Engineer: The target is nucleoside 2-deoxyribosyltransferase from the Patescibacteria group.

Target sequence: MKIMIIGSMAFSKEMLSAKEELTDKGFTVWIPDDAQVHVDNPDLADDFKENFKHATETDIMWKCFDKVAKSDAVLALNYPKNNTEGYIGTSTRMEIALAYYFKKHLFLLNNFPSEEECRWAHEIKIMNPTVLDGSFEKLVSLLNS

Starting binder: SDERELFEFMEEEFFRMFLEALRRARENGISPEGFKRLMRRFLRMYAELRFFFAKDNPEFFDR

Backbone model:
Amino acid sequence: MKIMIIGSMAFSKEMLSAKEELTDKGFTVWIPDDAQVHVDNPDLADDFKENFKHATETDIMWKCFDKVAKSDAVLALNYPKNNTEGYIGTSTRMEIALAYYFKKHLFLLNNFPSEEECRWAHEIKIMNPTVLDGSFEKLVSLLNS
Amino acid sequence: SDERELFEFMEEEFFRMFLEALRRARENGISPEGFKRLMRRFLRMYAELRFFFAKDNPEFFDR
Repeated sequence: MKIMIIGSMAFSKEMLSAKEELTDKGFTVWIPDDAQVHVDNPDLADDFKENFKHATETDIMWKCFDKVAKSDAVLALNYPKNNTEGYIGTSTRMEIALAYYFKKHLFLLNNFPSEEECRWAHEIKIMNPTVLDGSFEKLVSLLNS
Repeated sequence: SDERELFEFMEEEFFRMFLEALRRARENGISPEGFKRLMRRFLRMYAELRFFFAKDNPEFFDR
């Protein structure tokens, strides 16, 4: 069972932690290739022109699309960000849509906002992800059943 | 800010356009090669959108 973890690079430390935990549970776990770079270089965001150039030249968004397409399940780490509980940024929403298109098992770690709070929540709701209520153990249970 | 609000609006509309493209690709039975080209074109357009705003609003760049 191959799990692709997606989300904002603001959650790169959480991605590494989740990868370790789920790998210990016997899953093959993928994260974005730039997650470790963001952990190792916390000041990278301060030079947005170099960060943008690096991301473009390494083709990182395409590589993430490819991992989604090759995975069995997709887990979005939707922690709070920008005063939004269950934050899902635009690149993560595109990856969710791709998972939905390929009929992958689609999971969100946390609940997401109402449509009244965030217009994008309408489309997420239509794609009917499984919400884990913060529980990696719930994910393991669902995937092993 | 007004620029943040405009950027978020444009990202939301870009996402909806992406969803519609996926829906139409499925309906039309797009080839694997055609789908790959479509995805690369959308990623190129998204990169240009973010770069346009990040020049003057580097704190908006968040992948």

Analyst: All structures and binding effects here are computed, not measured.

Engineer: The first step is Tyr46Phe, in the binder's second helix. What happens?

Analyst: A large predicted loss, so the start remains the parent. Either ring rests against the target's Met61, Thr90, Ser91 and Met94, so the contacts don't explain it. The missing hydroxyl may suit this partly polar site.

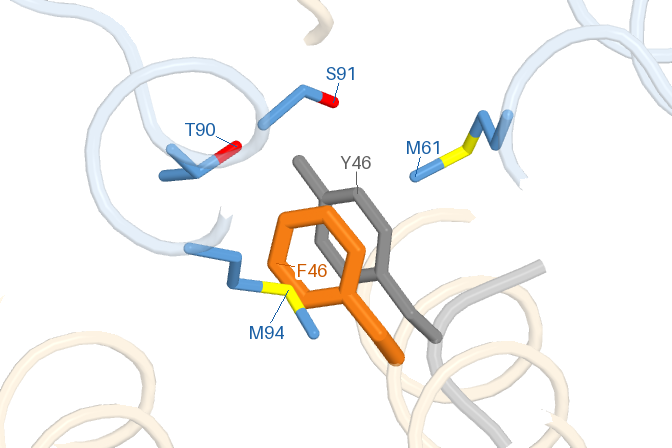
Tyr46Phe beside the target's Met61, Thr90, Ser91 and Met94, with the old side chain gray, the new orange and target residues blue. Each close-up shows one of several predicted models, with close polar atoms joined by dashes; the description keeps to bonds found in a majority of the models.

Engineer: What about Phe18Val + Leu22Phe + Arg40Leu, across both helices?

Analyst: The binder is far less likely to bind, by the model, and has no reliable placement. In the parent, Phe18 and Leu22 cover the target's Phe65, Met94, Ala97 and Tyr101, while Arg40 pairs with its Asp59. Disturbed packing or the removed charge could be responsible. The set is dropped.

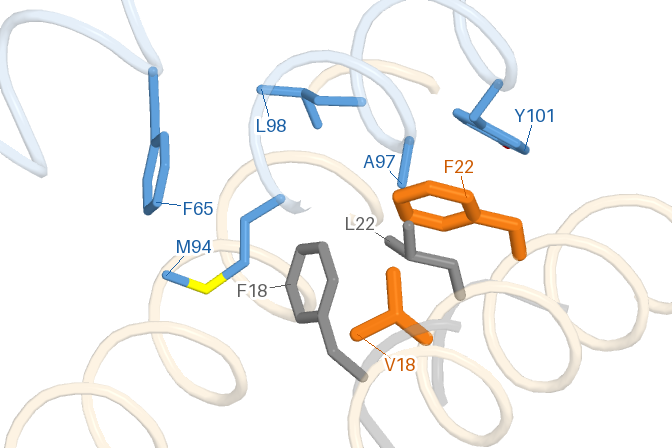
Leu22Phe and Phe18Val with the target's Phe65, Met94, Ala97, Leu98 and Tyr101.

Engineer: And Phe61Tyr, in the binder's tail?

Analyst: A predicted gain, making this the new parent. Both rings lie against the target's Phe48, Asn51 and Phe52. The hydroxyl may suit a partly exposed spot, though no new contact here accounts for the gain.

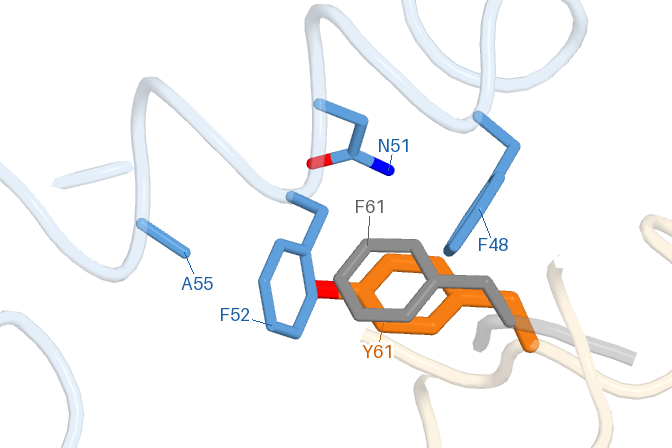
Phe61Tyr with the target's Phe48, Asn51, Phe52 and Ala55.

Engineer: How does Ala54Thr fare, late in the second helix?

Analyst: The prediction hardly moves, so alanine stays. It sits against the target's Phe48, which the larger, more polar threonine only grazes. That contact seems to matter little.

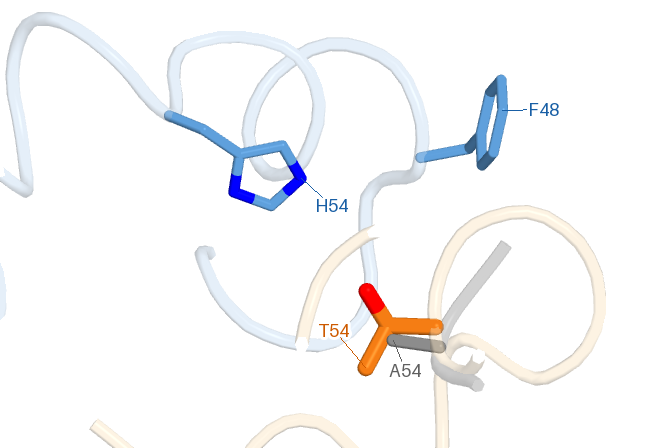
Ala54Thr with the target's Phe48 and His54.

Engineer: Ala25Tyr, in the first helix?

Analyst: No real predicted change, and the parent stands. Alanine just brushes the target's Tyr101, whereas tyrosine reaches its Phe102. Meanwhile the binder's Phe35 loses contact with that Tyr101, so packing may be traded rather than added.

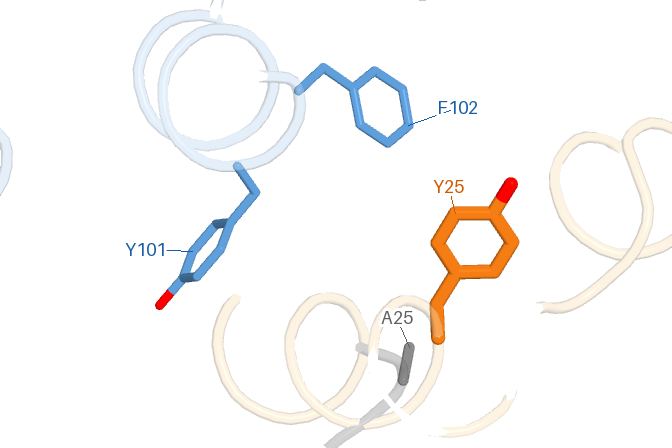
Ala25Tyr with the target's Tyr101 and Phe102.

Engineer: What does Phe35Tyr do in the second helix?

Analyst: It is about as likely to bind, by the model, and isn't kept. The ring still meets the target's Leu98 and Phe102, exchanging Tyr101 for Trp62. This hydrophobic patch apparently tolerates a hydroxyl without rewarding it.

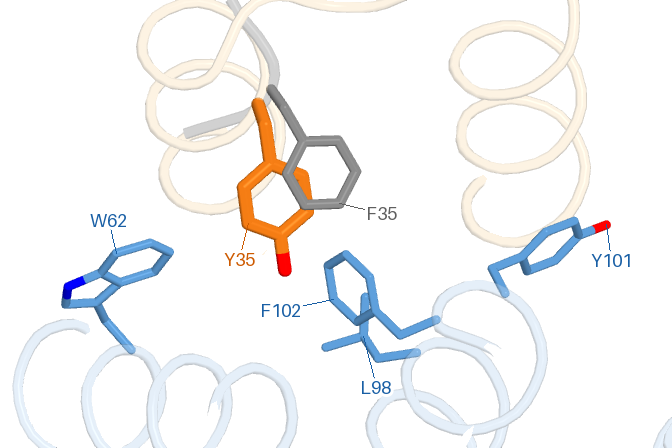
Phe35Tyr with the target's Trp62, Leu98, Tyr101 and Phe102.

Engineer: Next is Phe15Leu + Phe18Leu + Met39Ile, spanning both helices.

Analyst: That brings a large predicted loss, with no trustworthy pose, and is discarded. The parent's Phe15 lies against the target's Arg93, Met94 and Glu123, Phe18 against its Phe65, Met94 and Ala97, and Met39 against its Trp62 and Phe65. Smaller side chains may underfill this core. Both steps that lose the pose replace Phe18, but neither isolates it.

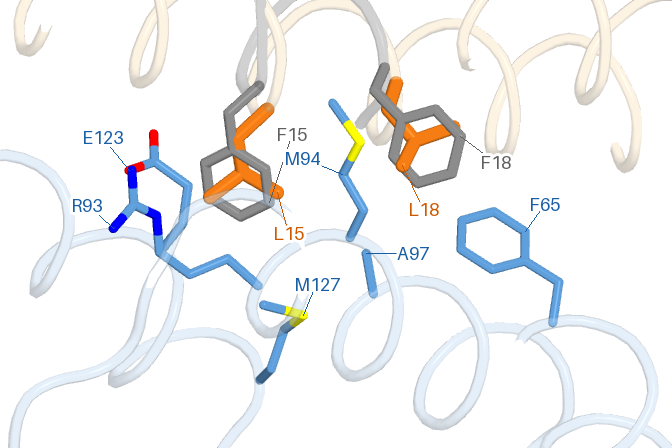
Phe15Leu and Phe18Leu with the target's Phe65, Arg93, Met94, Ala97, Glu123 and Met127.

Engineer: And Glu11Leu + Arg40His + Leu43Phe?

Analyst: Much less likely to bind, by the model, so the parent stays. In the first helix, leucine cannot make Glu11's hydrogen bond to the target's Thr90. In the second, His40 turns the salt bridge with the target's Asp59 into a hydrogen bond, and Phe43 adds bulk against its Met61, Trp62 and Phe65, reaching Met94. Weaker polar pairing or crowding could each contribute.

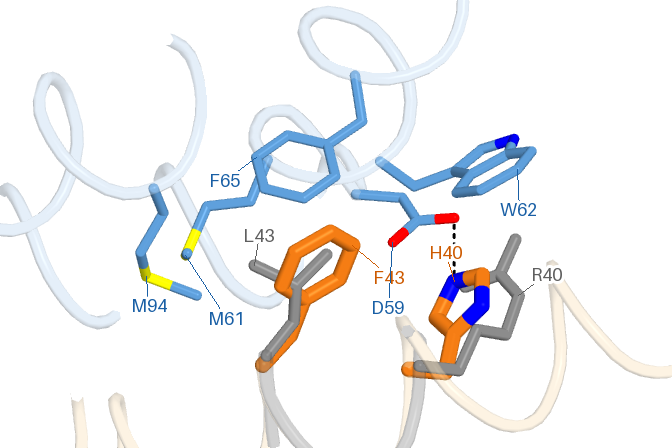
Leu43Phe and Arg40His with the target's Asp59, Met61, Trp62, Phe65 and Met94.

Engineer: What comes of Glu12Asp + Leu43Ile + Arg50Asn?

Analyst: This one is more likely to bind, by the model, and becomes the parent. The shorter acid at first-helix position 12 switches its salt bridge from the target's Arg119 to Arg93. Ile43 keeps leucine's partners and adds the target's Thr58. Arg50, in the second helix, only skims the target's Met61, and Asn50 has no lasting contact. Isoleucine's branching may fit better, but the credit belongs to the set.

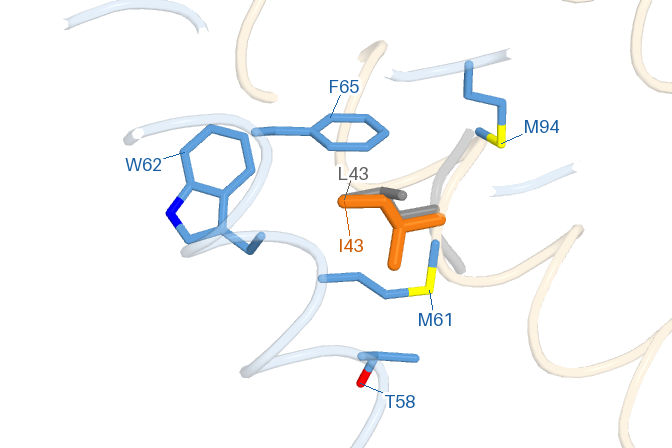
Leu43Ile with the target's Thr58, Met61, Trp62, Phe65 and Met94.

Engineer: Met39Leu, in the second helix?

Analyst: Neither a predicted gain nor a loss, so methionine remains. Leucine preserves contact with the target's Trp62 and Phe65 and also reaches Leu98, apparently an even exchange of hydrophobic side chains.

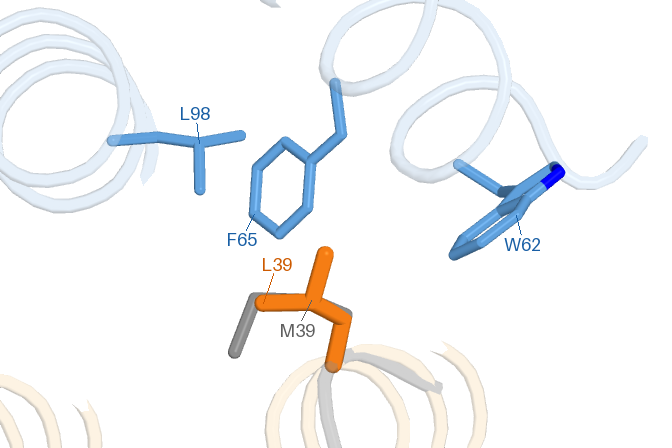
Met39Leu with the target's Trp62, Phe65 and Leu98.

Engineer: What about Asp62Lys, in the tail?

Analyst: It gives a predicted loss and is set aside. In this parent, Asp62 hydrogen-bonds to the backbone of the target's Thr90. Lysine gives that up, hardly reaching the target's Asp46 and Asn82, and the binder shifts. A short acid, able to accept a backbone hydrogen bond, probably anchors the tail better.

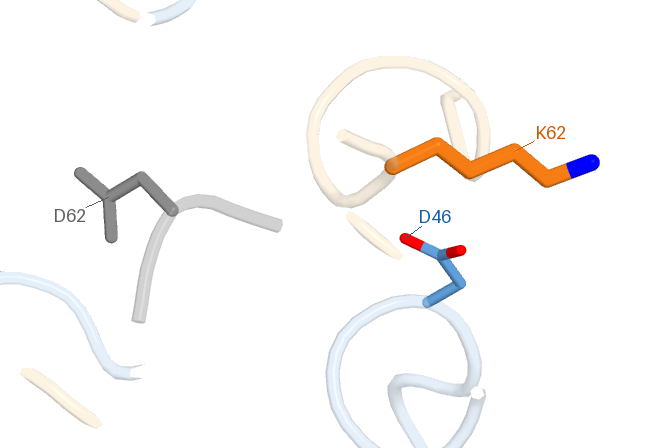
Asp62Lys with the target's Asp46, the old binder overlaid on the new pose.

Engineer: Glu48Tyr, in the second helix?

Analyst: The predicted outcome is level, and the parent is unchanged. Tyrosine settles against the target's His54, which glutamate scarcely meets. This contact, seemingly peripheral, brings no evident benefit.

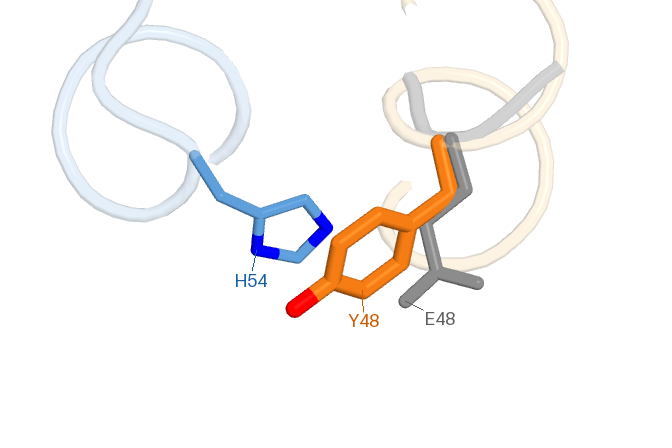
Glu48Tyr with the target's His54.

Engineer: How about Met39Glu?

Analyst: About equally likely to bind, by the model, and not carried forward. Glutamate still lies against the target's Trp62 and Phe65, a surprising place for a charge. Perhaps its carbon stem packs while the carboxylate reaches water.

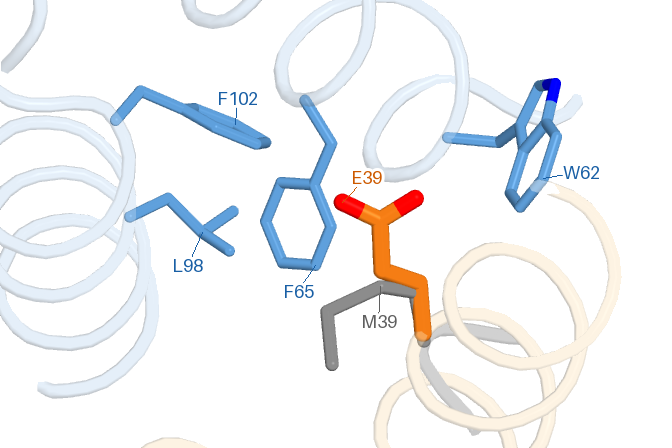
Met39Glu with the target's Trp62, Phe65, Leu98 and Phe102.

Engineer: Now Lys36Glu + Tyr46His + Phe51His, all in the second helix.

Analyst: Together they leave the prediction much the same, so the parent holds. Position 36 touches the target's Trp62 with either charge. His51 leaves the target's Lys53 for Phe48 and His54, and hydrogen-bonds to its Glu57. His46 keeps tyrosine's partners. Given the predicted loss with Tyr46Phe, that hints at a preference for a polar ring, although the other substitutions could mask a cost.

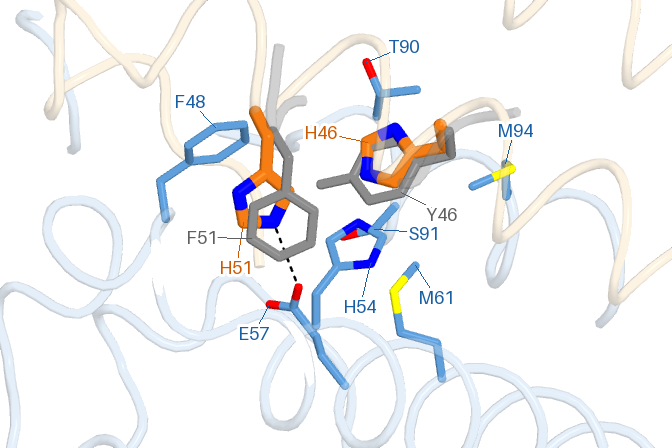
Tyr46His and Phe51His with the target's Phe48, His54, Glu57, Met61, Thr90, Ser91 and Met94.

Engineer: And Met39Tyr?

Analyst: No appreciable predicted change, so it isn't adopted. The ring leaves the target's Trp62, keeps Phe65 and reaches Met94 and Leu98. The binder's Phe18 and Ile43 lose some packing, which may offset this. Position 39 seems to accept quite different side chains.

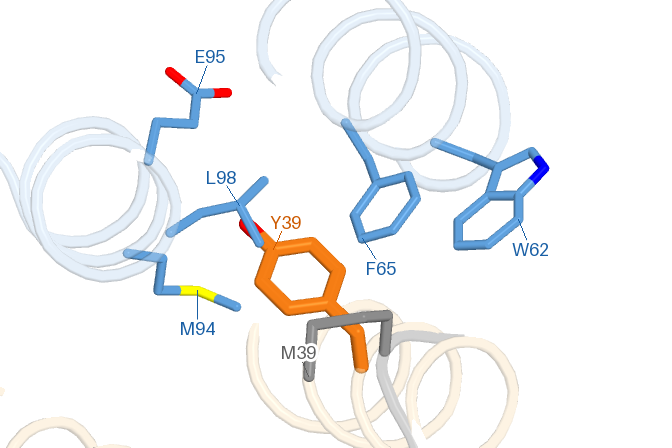
Met39Tyr with the target's Trp62, Phe65, Met94, Glu95 and Leu98.

Engineer: What of Arg26Glu, in the first helix?

Analyst: It is predicted to be about neutral, and arginine stays. Both touch the target's Tyr101. Glutamate gives up the hydrogen bond to that residue's backbone for a salt bridge with the target's Lys103, plausibly a fair trade.

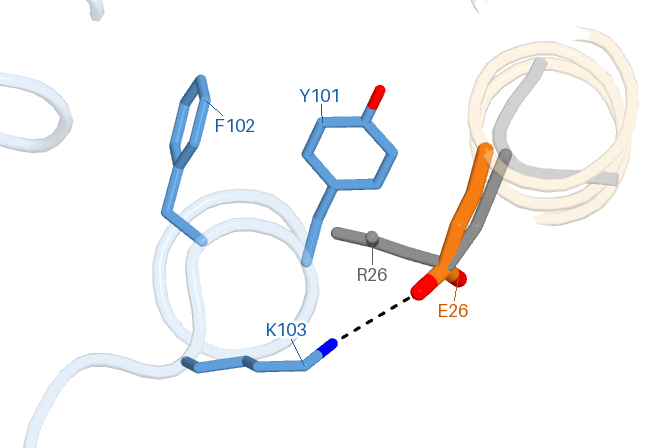
Arg26Glu with the target's Tyr101, Phe102 and Lys103.

Engineer: Which design comes out best overall?

Analyst: The one carrying Glu12Asp + Leu43Ile + Arg50Asn + Phe61Tyr. It is more likely to bind than the start, by the model, and its predicted interface is confident.

Final binder: SDERELFEFMEDEFFRMFLEALRRARENGISPEGFKRLMRRFIRMYAELNFFFAKDNPEFYDR

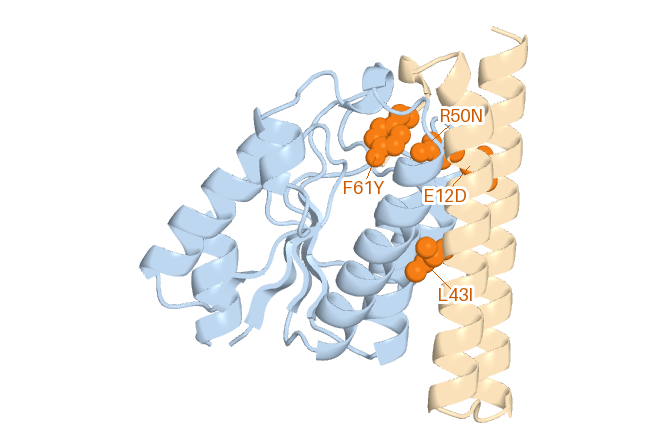
The final complex, with the target pale blue, the binder pale orange and side chains that differ from the start as orange spheres.

Engineer: So what does this target want from a binder?

Analyst: The predictions favor a hydrophobic face over the target's Met61, Trp62, Phe65, Met94, Ala97, Leu98 and Tyr101, supplied by the binder's Phe14, Phe18, Leu22, Phe35 and Ile43, with Phe15 alongside. Binder position 46 appears to need a ring with a polar group.

Around that core, the favored binder has Glu11 and Asp62 hydrogen-bonding to the target's Thr90, and Asp12 pairing with its Arg93. Tyrosine is preferred at binder position 61. In the final model it hydrogen-bonds to the target's Glu57, though its partners vary between predictions. Binder positions 25, 26, 39, 48 and 54 tolerate the single substitutions tried, without predicted gain.

The predictions argue against phenylalanine at 46 and lysine at 62. Shrinking Phe15 or Phe18, enlarging 22 or 43, and replacing Glu11 or Arg40 also look risky, though that evidence comes only from combined substitutions.